Scientist: One residue stands out at this site: a phenylalanine on a helix of the target, with several of the binder's nonpolar side chains gathered against it. The target is a DUF6642 family protein from Xanthomonadaceae, and the binder is a 67-residue minibinder.
Target sequence: MEKGHGVFCIEGEWERDLRDQSSIRPLVEFLANSDNQVAPIYRRAATIDTFSYFVSQWKDYPAHTIGYFSFHGEKGSLSLGRDRLDLSSLGALLKGACKNKHIVLSSCQTLNVPGEQLAAFRRQTGARSVSGYRKSPDWIEASAFDVILMTNLLYHDSPSRTEAWLLKRCAGLMDAYGFVIDYRSRVRS
Starting binder: MKKEKIEKLVDMLIDVLKELMPSASSETIEEIRRKVAEAVEKESGSEDFIILVVLALLDVLKEIKER

The two are predicted to dock like this:
Amino acid sequence: MEKGHGVFCIEGEWERDLRDQSSIRPLVEFLANSDNQVAPIYRRAATIDTFSYFVSQWKDYPAHTIGYFSFHGEKGSLSLGRDRLDLSSLGALLKGACKNKHIVLSSCQTLNVPGEQLAAFRRQTGARSVSGYRKSPDWIEASAFDVILMTNLLYHDSPSRTEAWLLKRCAGLMDAYGFVIDYRSRVRS
Amino acid sequence: MKKEKIEKLVDMLIDVLKELMPSASSETIEEIRRKVAEAVEKESGSEDFIILVVLALLDVLKEIKER
């Protein structure tokens, strides 16, 4: 635990053709070349049952502080094959798995919801932060941006510092992608 | 060693892009490699090398799309 932090990645299937090998796994492995990271955990889930099976074990990996969930998305939901998970249902599956951890949703439009609904989802899961996209960025660009985000979260272990860093360097990209990150703010005067 | 680590990371990222963009021409991939390497060499921050390389990639991808 004391050596560093890492990514717990679950990726959906992108195409119905079983010969298709499209995957963000090479990018997750690339991210692991940052200093002080533990090796990532990577699994594929084509169904809610498989996703739930892996997520139920995430609590057993305290060093893997980022849950990176990469799936097709729609407004307010993820798609897993023929299954659809809205935020409330996703939150129920993640409840109890996310203490002291961050949720990163790599999916188009899944967080295109009112801010209060996003905050309710974060509180339901107990995660320190939840991030994702309100728009439909190019999937390669969003995945690359995800690497920047996750590298910052792993090094800063502070979503507020991460957001401040992104706003300074990446404000245009955040706006173009509809990127959002929700976390509990400290009160300021 | 810093230069060598960055060059390795750029090479690894380009290999990843080949898998993510299988229909991209070799000419396009090589243009991306050159521009990312150039952008990273000009960067003077104390940021993580992963962040530097990926930021450069995003800048290059935006430039290519706007042509």
What surrounds that phenylalanine?

Colleague: It is the target's Phe30, and the binder's Leu9, Met12, Leu13, Ile50 and Val54 all pack on it. Nearby, the target offers Pro26 and Leu27, a helical stretch from Trp139 to Asn152, and a patch with Trp165 and Arg169. Its charged residues include Asp35 and Glu141. Structures and binding effects here are all computed, and no experiment has tested them. The starting design is the first reference.

Scientist: Take the binder's loop residue Asp48, which hydrogen-bonds to the target's Ser34 and packs on Thr151. What does Asp48 to Leu do?

Colleague: It is predicted to be damaging, so the reference stands. The model no longer settles on a binding pose, which leaves no new contacts to read. Leucine cannot replace the polar link to Ser34, and that may be part of the loss.

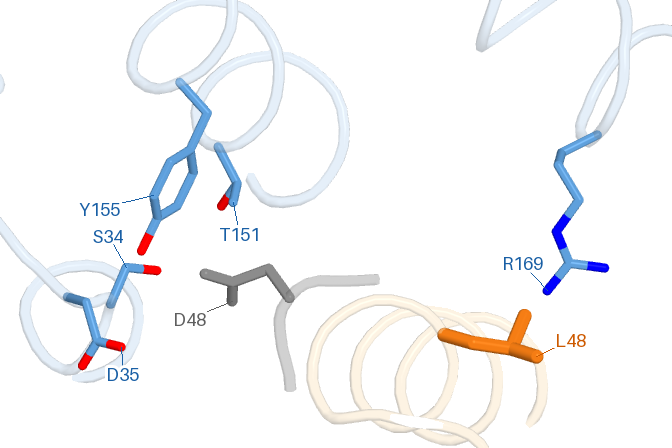
Close-up of Asp48 to Leu laid onto the earlier design's pose, with the old side chain gray, the new one orange, and target residues Ser34, Asp35, Thr151, Tyr155 and Arg169 blue. These views use one predicted model apiece and draw its polar contacts as dashes; the text counts only contacts that most of the models share.

Scientist: On the binder's first helix, Lys5 forms a salt bridge with the target's Asp35. How does Lys5 to Val fare?

Colleague: This variant scores below the reference and is set aside. Again, no reliable pose emerges. Valine has no charge to pair with Asp35, so the lost salt bridge is a likely contributor.

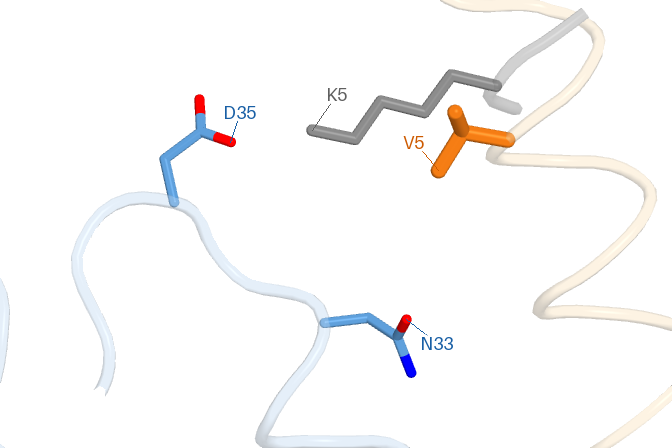
Close-up of Lys5 to Val laid onto the earlier design's pose, with target residues Asn33 and Asp35.

Scientist: Further along that helix, Glu19 only grazes the target's Pro26. And Glu19 to Gln?

Colleague: A large predicted gain, and Gln19 is carried into the new reference. The glutamine now packs on Pro26. Losing a negative charge beside a nonpolar proline probably helps, though one modest contact seems little to account for so large a gain.

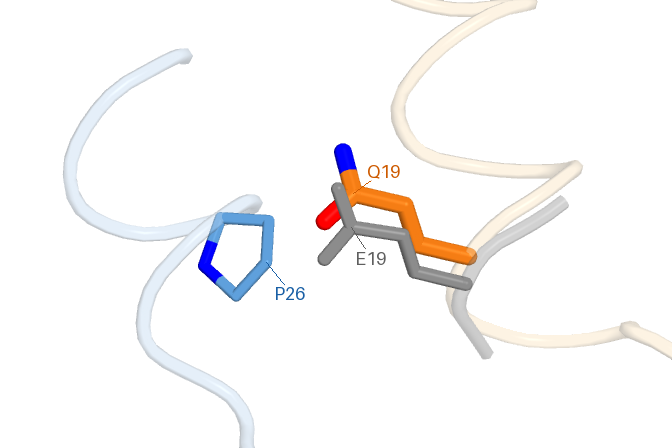
Close-up of Glu19 to Gln, with target residue Pro26.

Scientist: With Gln19 in place, what of Asp48 to Leu? Asp48 still bonds to Ser34 and packs on Thr151.

Colleague: It is predicted to be strongly damaging, and Asp48 stays. As in the starting design, the variant gives no dependable pose. The same inference holds: a nonpolar side chain cannot keep the polar contact with Ser34.

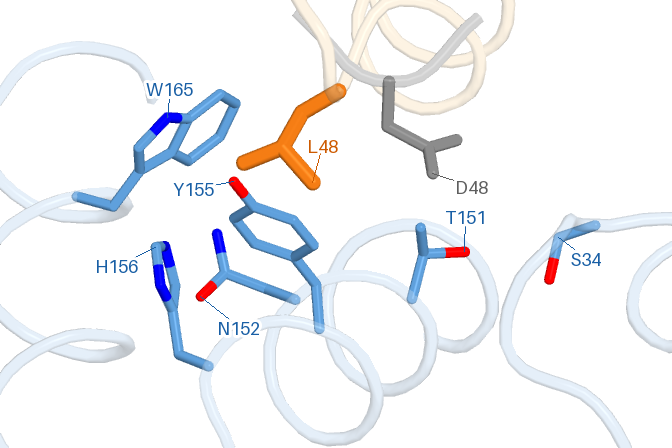
Close-up of Asp48 to Leu in the Gln19 design, with target residues Ser34, Thr151, Asn152, Tyr155, His156 and Trp165.

Scientist: Gly45, in the loop before Glu47, has no lasting contact with the target. What about Gly45 to Ser?

Colleague: The mutation is tolerated, with essentially no change in score, and the reference keeps Gly45. Serine just reaches the target's Arg169, apparently too lightly to matter.

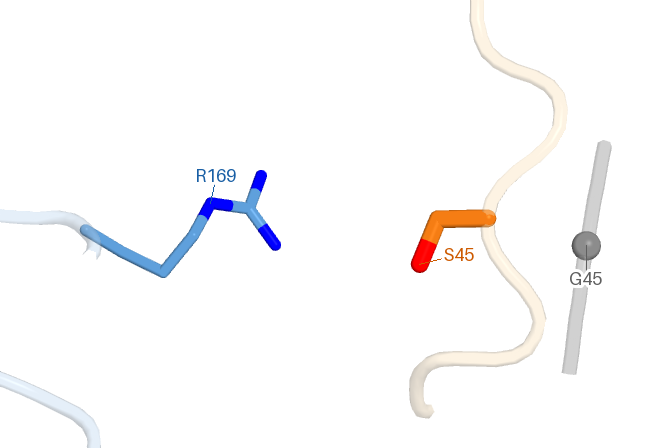
Close-up of Gly45 to Ser, with target residue Arg169.

Scientist: Val54, on the binder's third helix, packs on the target's Phe30, Ala144 and Ile148. What happens with Val54 to Met?

Colleague: It is predicted to be advantageous, so Met54 joins the reference. Methionine keeps all three contacts and adds Val147. Its longer nonpolar side chain probably covers more of this greasy surface.

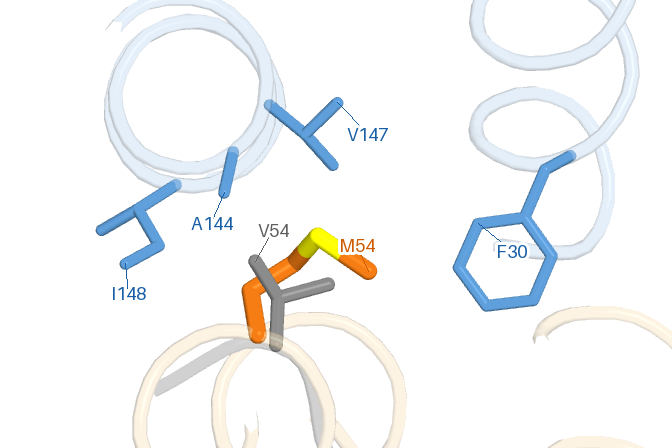
Close-up of Val54 to Met, with target residues Phe30, Ala144, Val147 and Ile148.

Scientist: Next, four mutations at once: Val16 to Ala, Leu20 to Met, Glu30 to Asp and Phe49 to Glu. Val16 packs on the target's Pro26 and Leu27, and Leu20 on Trp139 and Ile140. The other two have no steady contact.

Colleague: Together they score above the reference, and all four are carried forward. Ala16 keeps Pro26 but gives up Leu27. Met20 holds Trp139 and Ile140 and adds Ile24, Pro26 and Leu27, while Asp48 loses its hydrogen bond to Ser34. Met20's wider nonpolar contact is a plausible source of the gain, but nothing here separates the four.

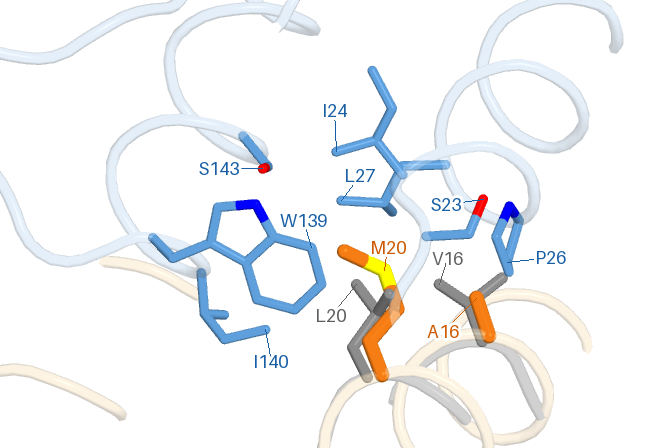
Close-up of Val16 to Ala and Leu20 to Met, with target residues Ser23, Ile24, Pro26, Leu27, Trp139, Ile140 and Ser143.

Scientist: In this reference Lys5 only just meets the target's Asp35. What does Lys5 to Asp do?

Colleague: The score hardly moves, so the mutation counts as tolerated, and Lys5 is kept. Asp5 has no steady contact, and Asp48 stops packing on Thr151. Aspartate would be expected to repel Asp35, yet no penalty appears, perhaps because Lys5 had so little contact to lose.

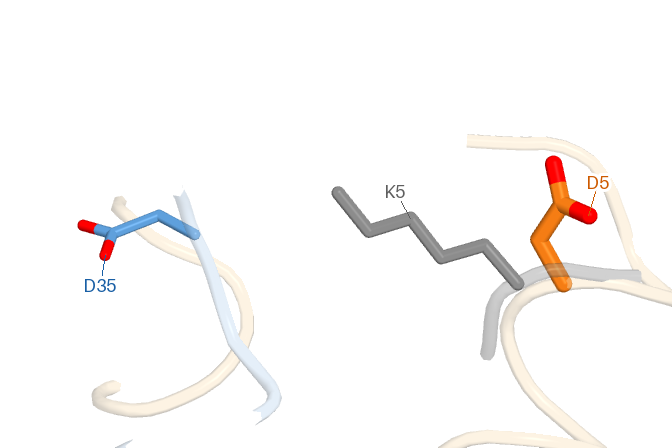
Close-up of Lys5 to Asp, with target residue Asp35.

Scientist: Another group: Ala16 to Glu, Leu17 to Ile, Glu43 to Asp and Lys65 to Ile. Ala16 packs on the target's Pro26, Leu17 brushes Ile140, Glu43 touches nothing steadily, and Lys65 has a salt bridge with Glu141.

Colleague: A large predicted loss, and none of the four is kept. The model finds no convincing pose. A charge against Pro26 and the missing salt bridge to Glu141 are both candidate causes, but the group cannot be untangled.

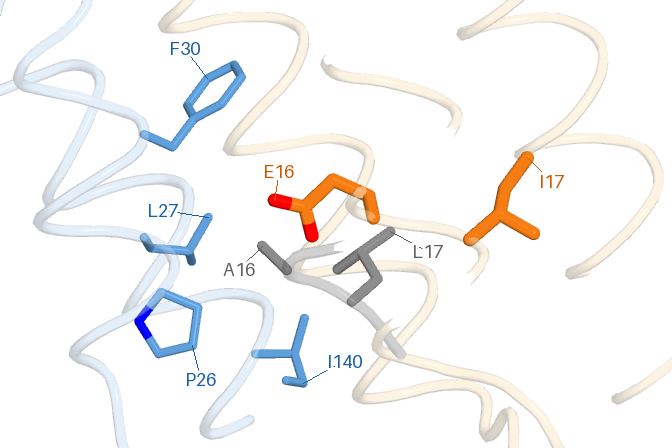
Close-up of Ala16 to Glu and Leu17 to Ile laid onto the earlier design's pose, with target residues Pro26, Leu27, Phe30 and Ile140.

Scientist: Met54 now packs on the target's Phe30, Ala144, Val147 and Ile148. How about Met54 to Lys?

Colleague: This variant falls far below the reference, which keeps Met54. Lys54 gains a salt bridge with Asp35 and a hydrogen bond to Thr151 but loses Ala144. Around it, Leu9 trades Phe30 for Ser34, Met12 adds Ser34, Glu47 trades Trp165 for Arg169, and Asp48 leaves Thr151. Placing a charge among nonpolar residues likely costs more than the new polar contacts return.

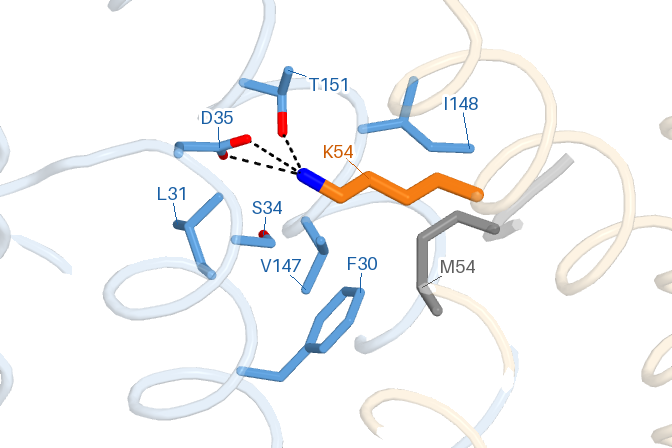
Close-up of Met54 to Lys, with target residues Phe30, Leu31, Ser34, Asp35, Val147, Ile148 and Thr151.

Scientist: Leu57, also on the third helix, lightly touches the target's Ala144. What about Leu57 to Met?

Colleague: It is predicted to be damaging, and Leu57 remains. Oddly, Met57 packs more fully on Ala144 than leucine did, so the contacts do not explain the loss.

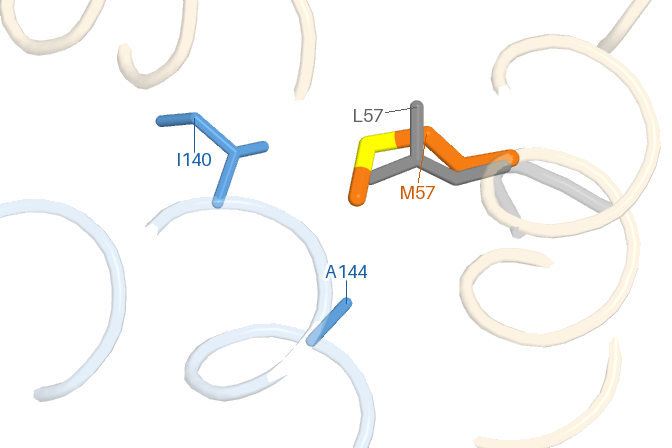
Close-up of Leu57 to Met, with target residues Ile140 and Ala144.

Scientist: And Leu57 to Ile, starting from the same light touch on Ala144?

Colleague: The predicted loss is large, and the reference is unchanged. Ile57 has no steady contact, Met20 lets go of Pro26, and Ile50 picks up the target's Leu31. These shifts look too small to account for the size of the drop.

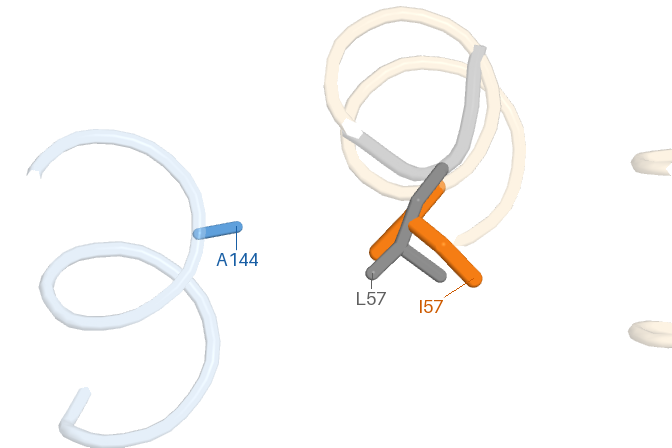
Close-up of Leu57 to Ile, with target residue Ala144.

Scientist: Leu55 packs on the target's Ile148. Arg169 is nearby, so what does Leu55 to Glu do?

Colleague: It scores below the reference, and Leu55 stays. Glu55 does form a salt bridge with Arg169, Glu47 packs on that arginine too, and Asp48 hydrogen-bonds to Tyr155. But the packing on Ile148 is gone, and the new polar contacts apparently do not make up for it.

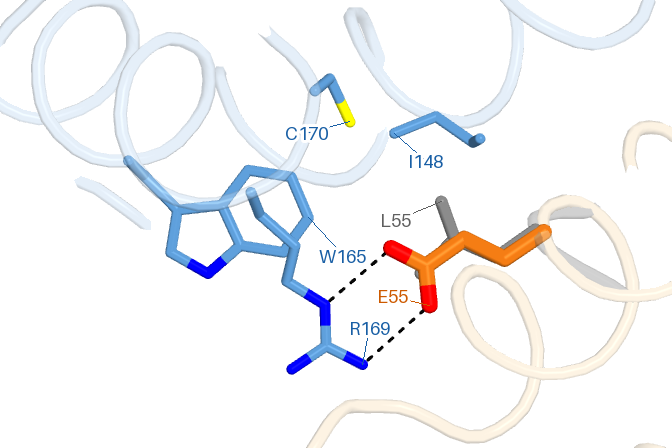
Close-up of Leu55 to Glu, with target residues Ile148, Trp165, Arg169 and Cys170.

Scientist: Four more together: Leu17 to Val, Met21 to Arg, Leu55 to Ala and Leu61 to Ala. Met21 packs on the target's Ile140 and Leu55 on Ile148. Leu17 grazes Ile140, and Leu61 grazes Ile140 and Glu141.

Colleague: The group is predicted to be damaging and is not adopted. Val17 loses contact, Arg21 moves to Ser22 and Trp139, Ala55 barely meets Ile148, and Ala61 packs on Ile140. Elsewhere, the backbones of Met20 and the target's Ser23 form a hydrogen bond, the binder's Pro22 reaches the target's Gln21, and Ile50 reaches Asp35. Met20 loses Ile140, Glu47 loses Trp165, and Asp48 loses Thr151. Reduced nonpolar contact fits the result, without showing which mutation matters.

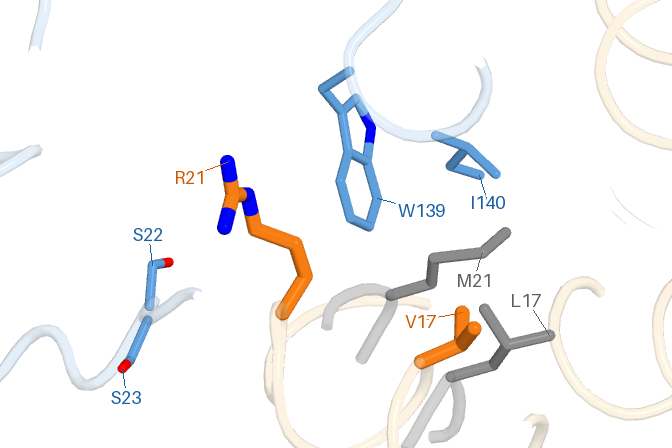
Close-up of Leu17 to Val and Met21 to Arg, with target residues Ser22, Ser23, Trp139 and Ile140.

Scientist: What about Leu55 to Gln, Leu57 to Thr, Leu58 to Asp and Lys65 to Gln? Leu55 packs on the target's Ile148, Leu57 skims Ala144, Leu58 packs on Glu141 and Ala144, and Lys65 pairs with Glu141.

Colleague: A large predicted loss, so all four original residues stay. No trustworthy pose results. Three nonpolar side chains turn polar and a salt bridge disappears, which makes the direction unsurprising but leaves the blame shared.

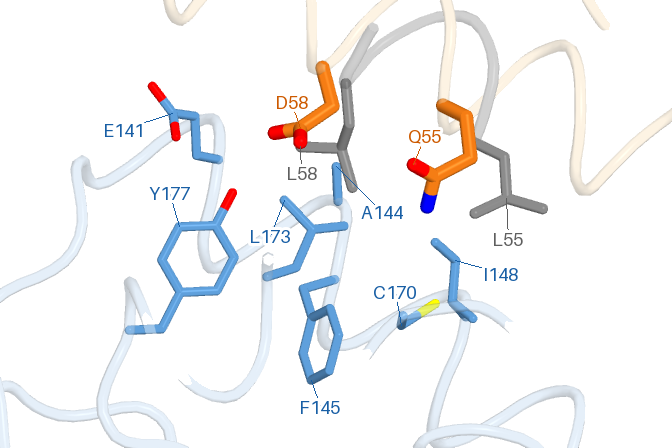
Close-up of Leu55 to Gln and Leu58 to Asp laid onto the earlier design's pose, with target residues Glu141, Ala144, Phe145, Ile148, Cys170, Leu173 and Tyr177.

Scientist: And Leu13 to Met, Met21 to Gln, Leu55 to Gln and Lys65 to Arg? The old residues touch the target's Phe30, Ile140, Ile148 and Glu141, in that order.

Colleague: That variant scores below the reference and is dropped. Met13, Gln21 and Arg65 keep their partners, with Arg65 preserving the salt bridge. Gln55 only skims Ile148, Trp165 and Arg169. Leu9 gains Asn33, Leu58 gains Leu173 and Leu61 gains Glu141, while Met20 loses Pro26, Glu47 loses Trp165 and Asp48 loses Thr151. Polar Gln55 is a reasonable suspect, but not an isolated one.

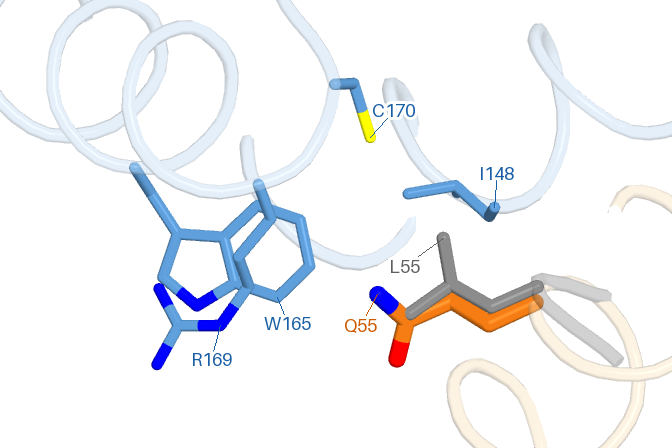
Close-up of Leu55 to Gln, with target residues Ile148, Trp165, Arg169 and Cys170.

Scientist: Back to Phe30, where Leu9 packs. What does Leu9 to Met do?

Colleague: It is tolerated, scoring level with the reference, which keeps Leu9. Met9 still packs on Phe30, so one nonpolar side chain seems to stand in for the other.

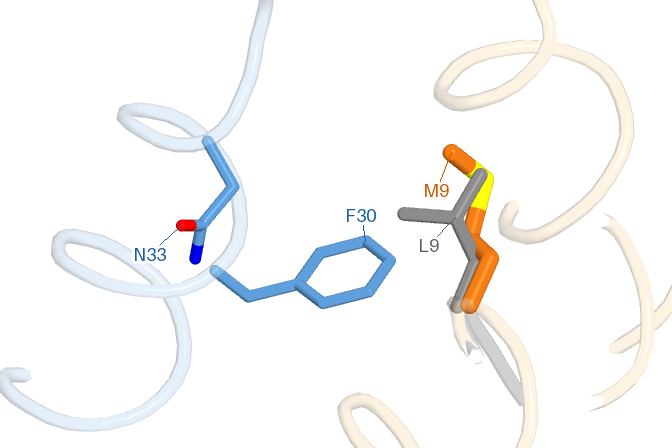
Close-up of Leu9 to Met, with target residues Phe30 and Asn33.

Scientist: Leu58 packs on the target's Glu141 and Ala144. What of Leu58 to Asp by itself?

Colleague: It is predicted to be strongly damaging, and Leu58 stays. Asp58 packs on Leu173 instead, Ile51 loses Ile148, and Val53 loses Phe30. An acid near Glu141 and nonpolar Ala144 is probably unwelcome. This mutation alone is enough for a large predicted loss.

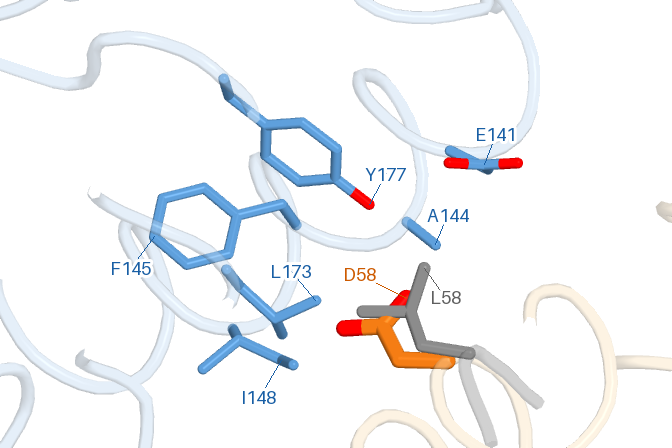
Close-up of Leu58 to Asp, with target residues Glu141, Ala144, Phe145, Ile148, Leu173 and Tyr177.

Scientist: So which design comes out on top?

Colleague: The reference carrying Val16 to Ala, Glu19 to Gln, Leu20 to Met, Glu30 to Asp, Phe49 to Glu and Val54 to Met. It is predicted to bind far better than the starting design.
Best design: MKKEKIEKLVDMLIDALKQMMPSASSETIDEIRRKVAEAVEKESGSEDEIILVMLALLDVLKEIKER

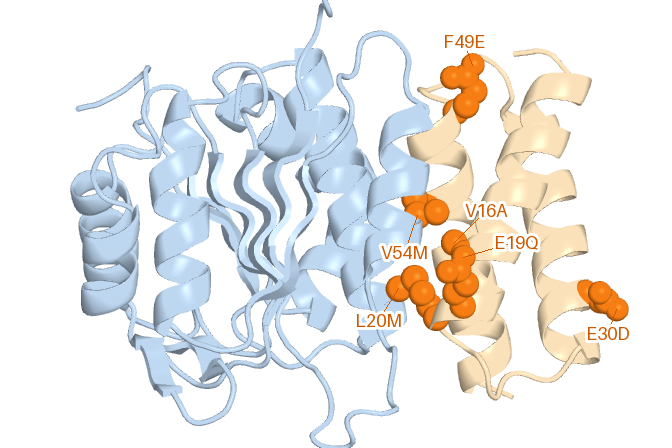
The whole final complex, with the target pale blue, the binder pale orange, and side chains that differ from the start shown as orange spheres.

Scientist: What does this target want from a binder?

Colleague: Above all, the predictions favor nonpolar side chains around Phe30 and along the helix with Ala144 and Ile148. Position 54 does best with methionine and poorly with lysine. Position 9 accepts leucine or methionine. Leucine is favored at 55 and 58: Glu55 and Asp58 each lose on their own, and the groups containing Ala55 or Gln55 lose as well. Leucine also holds at 57, where even methionine and isoleucine score lower, for reasons the contacts do not show.

Near Pro26, neutral Gln19 is favored over glutamate. Ala16 and Met20 arrive in a winning group, so their separate worth is unknown.

Polar residues have their place at the edges. Asp48 is favored over leucine in both designs where that swap appears. Glu47, never varied here, pairs with Arg169, and Lys65 with Glu141, though Lys65 changes only within losing groups. Lys5 is less clear: valine hurts in the starting design, while aspartate is tolerated later.

What the predictions advise against is putting charge into the nonpolar center, even when it finds a partner there. Lys54 and Glu55 both gain salt bridges and still score lower.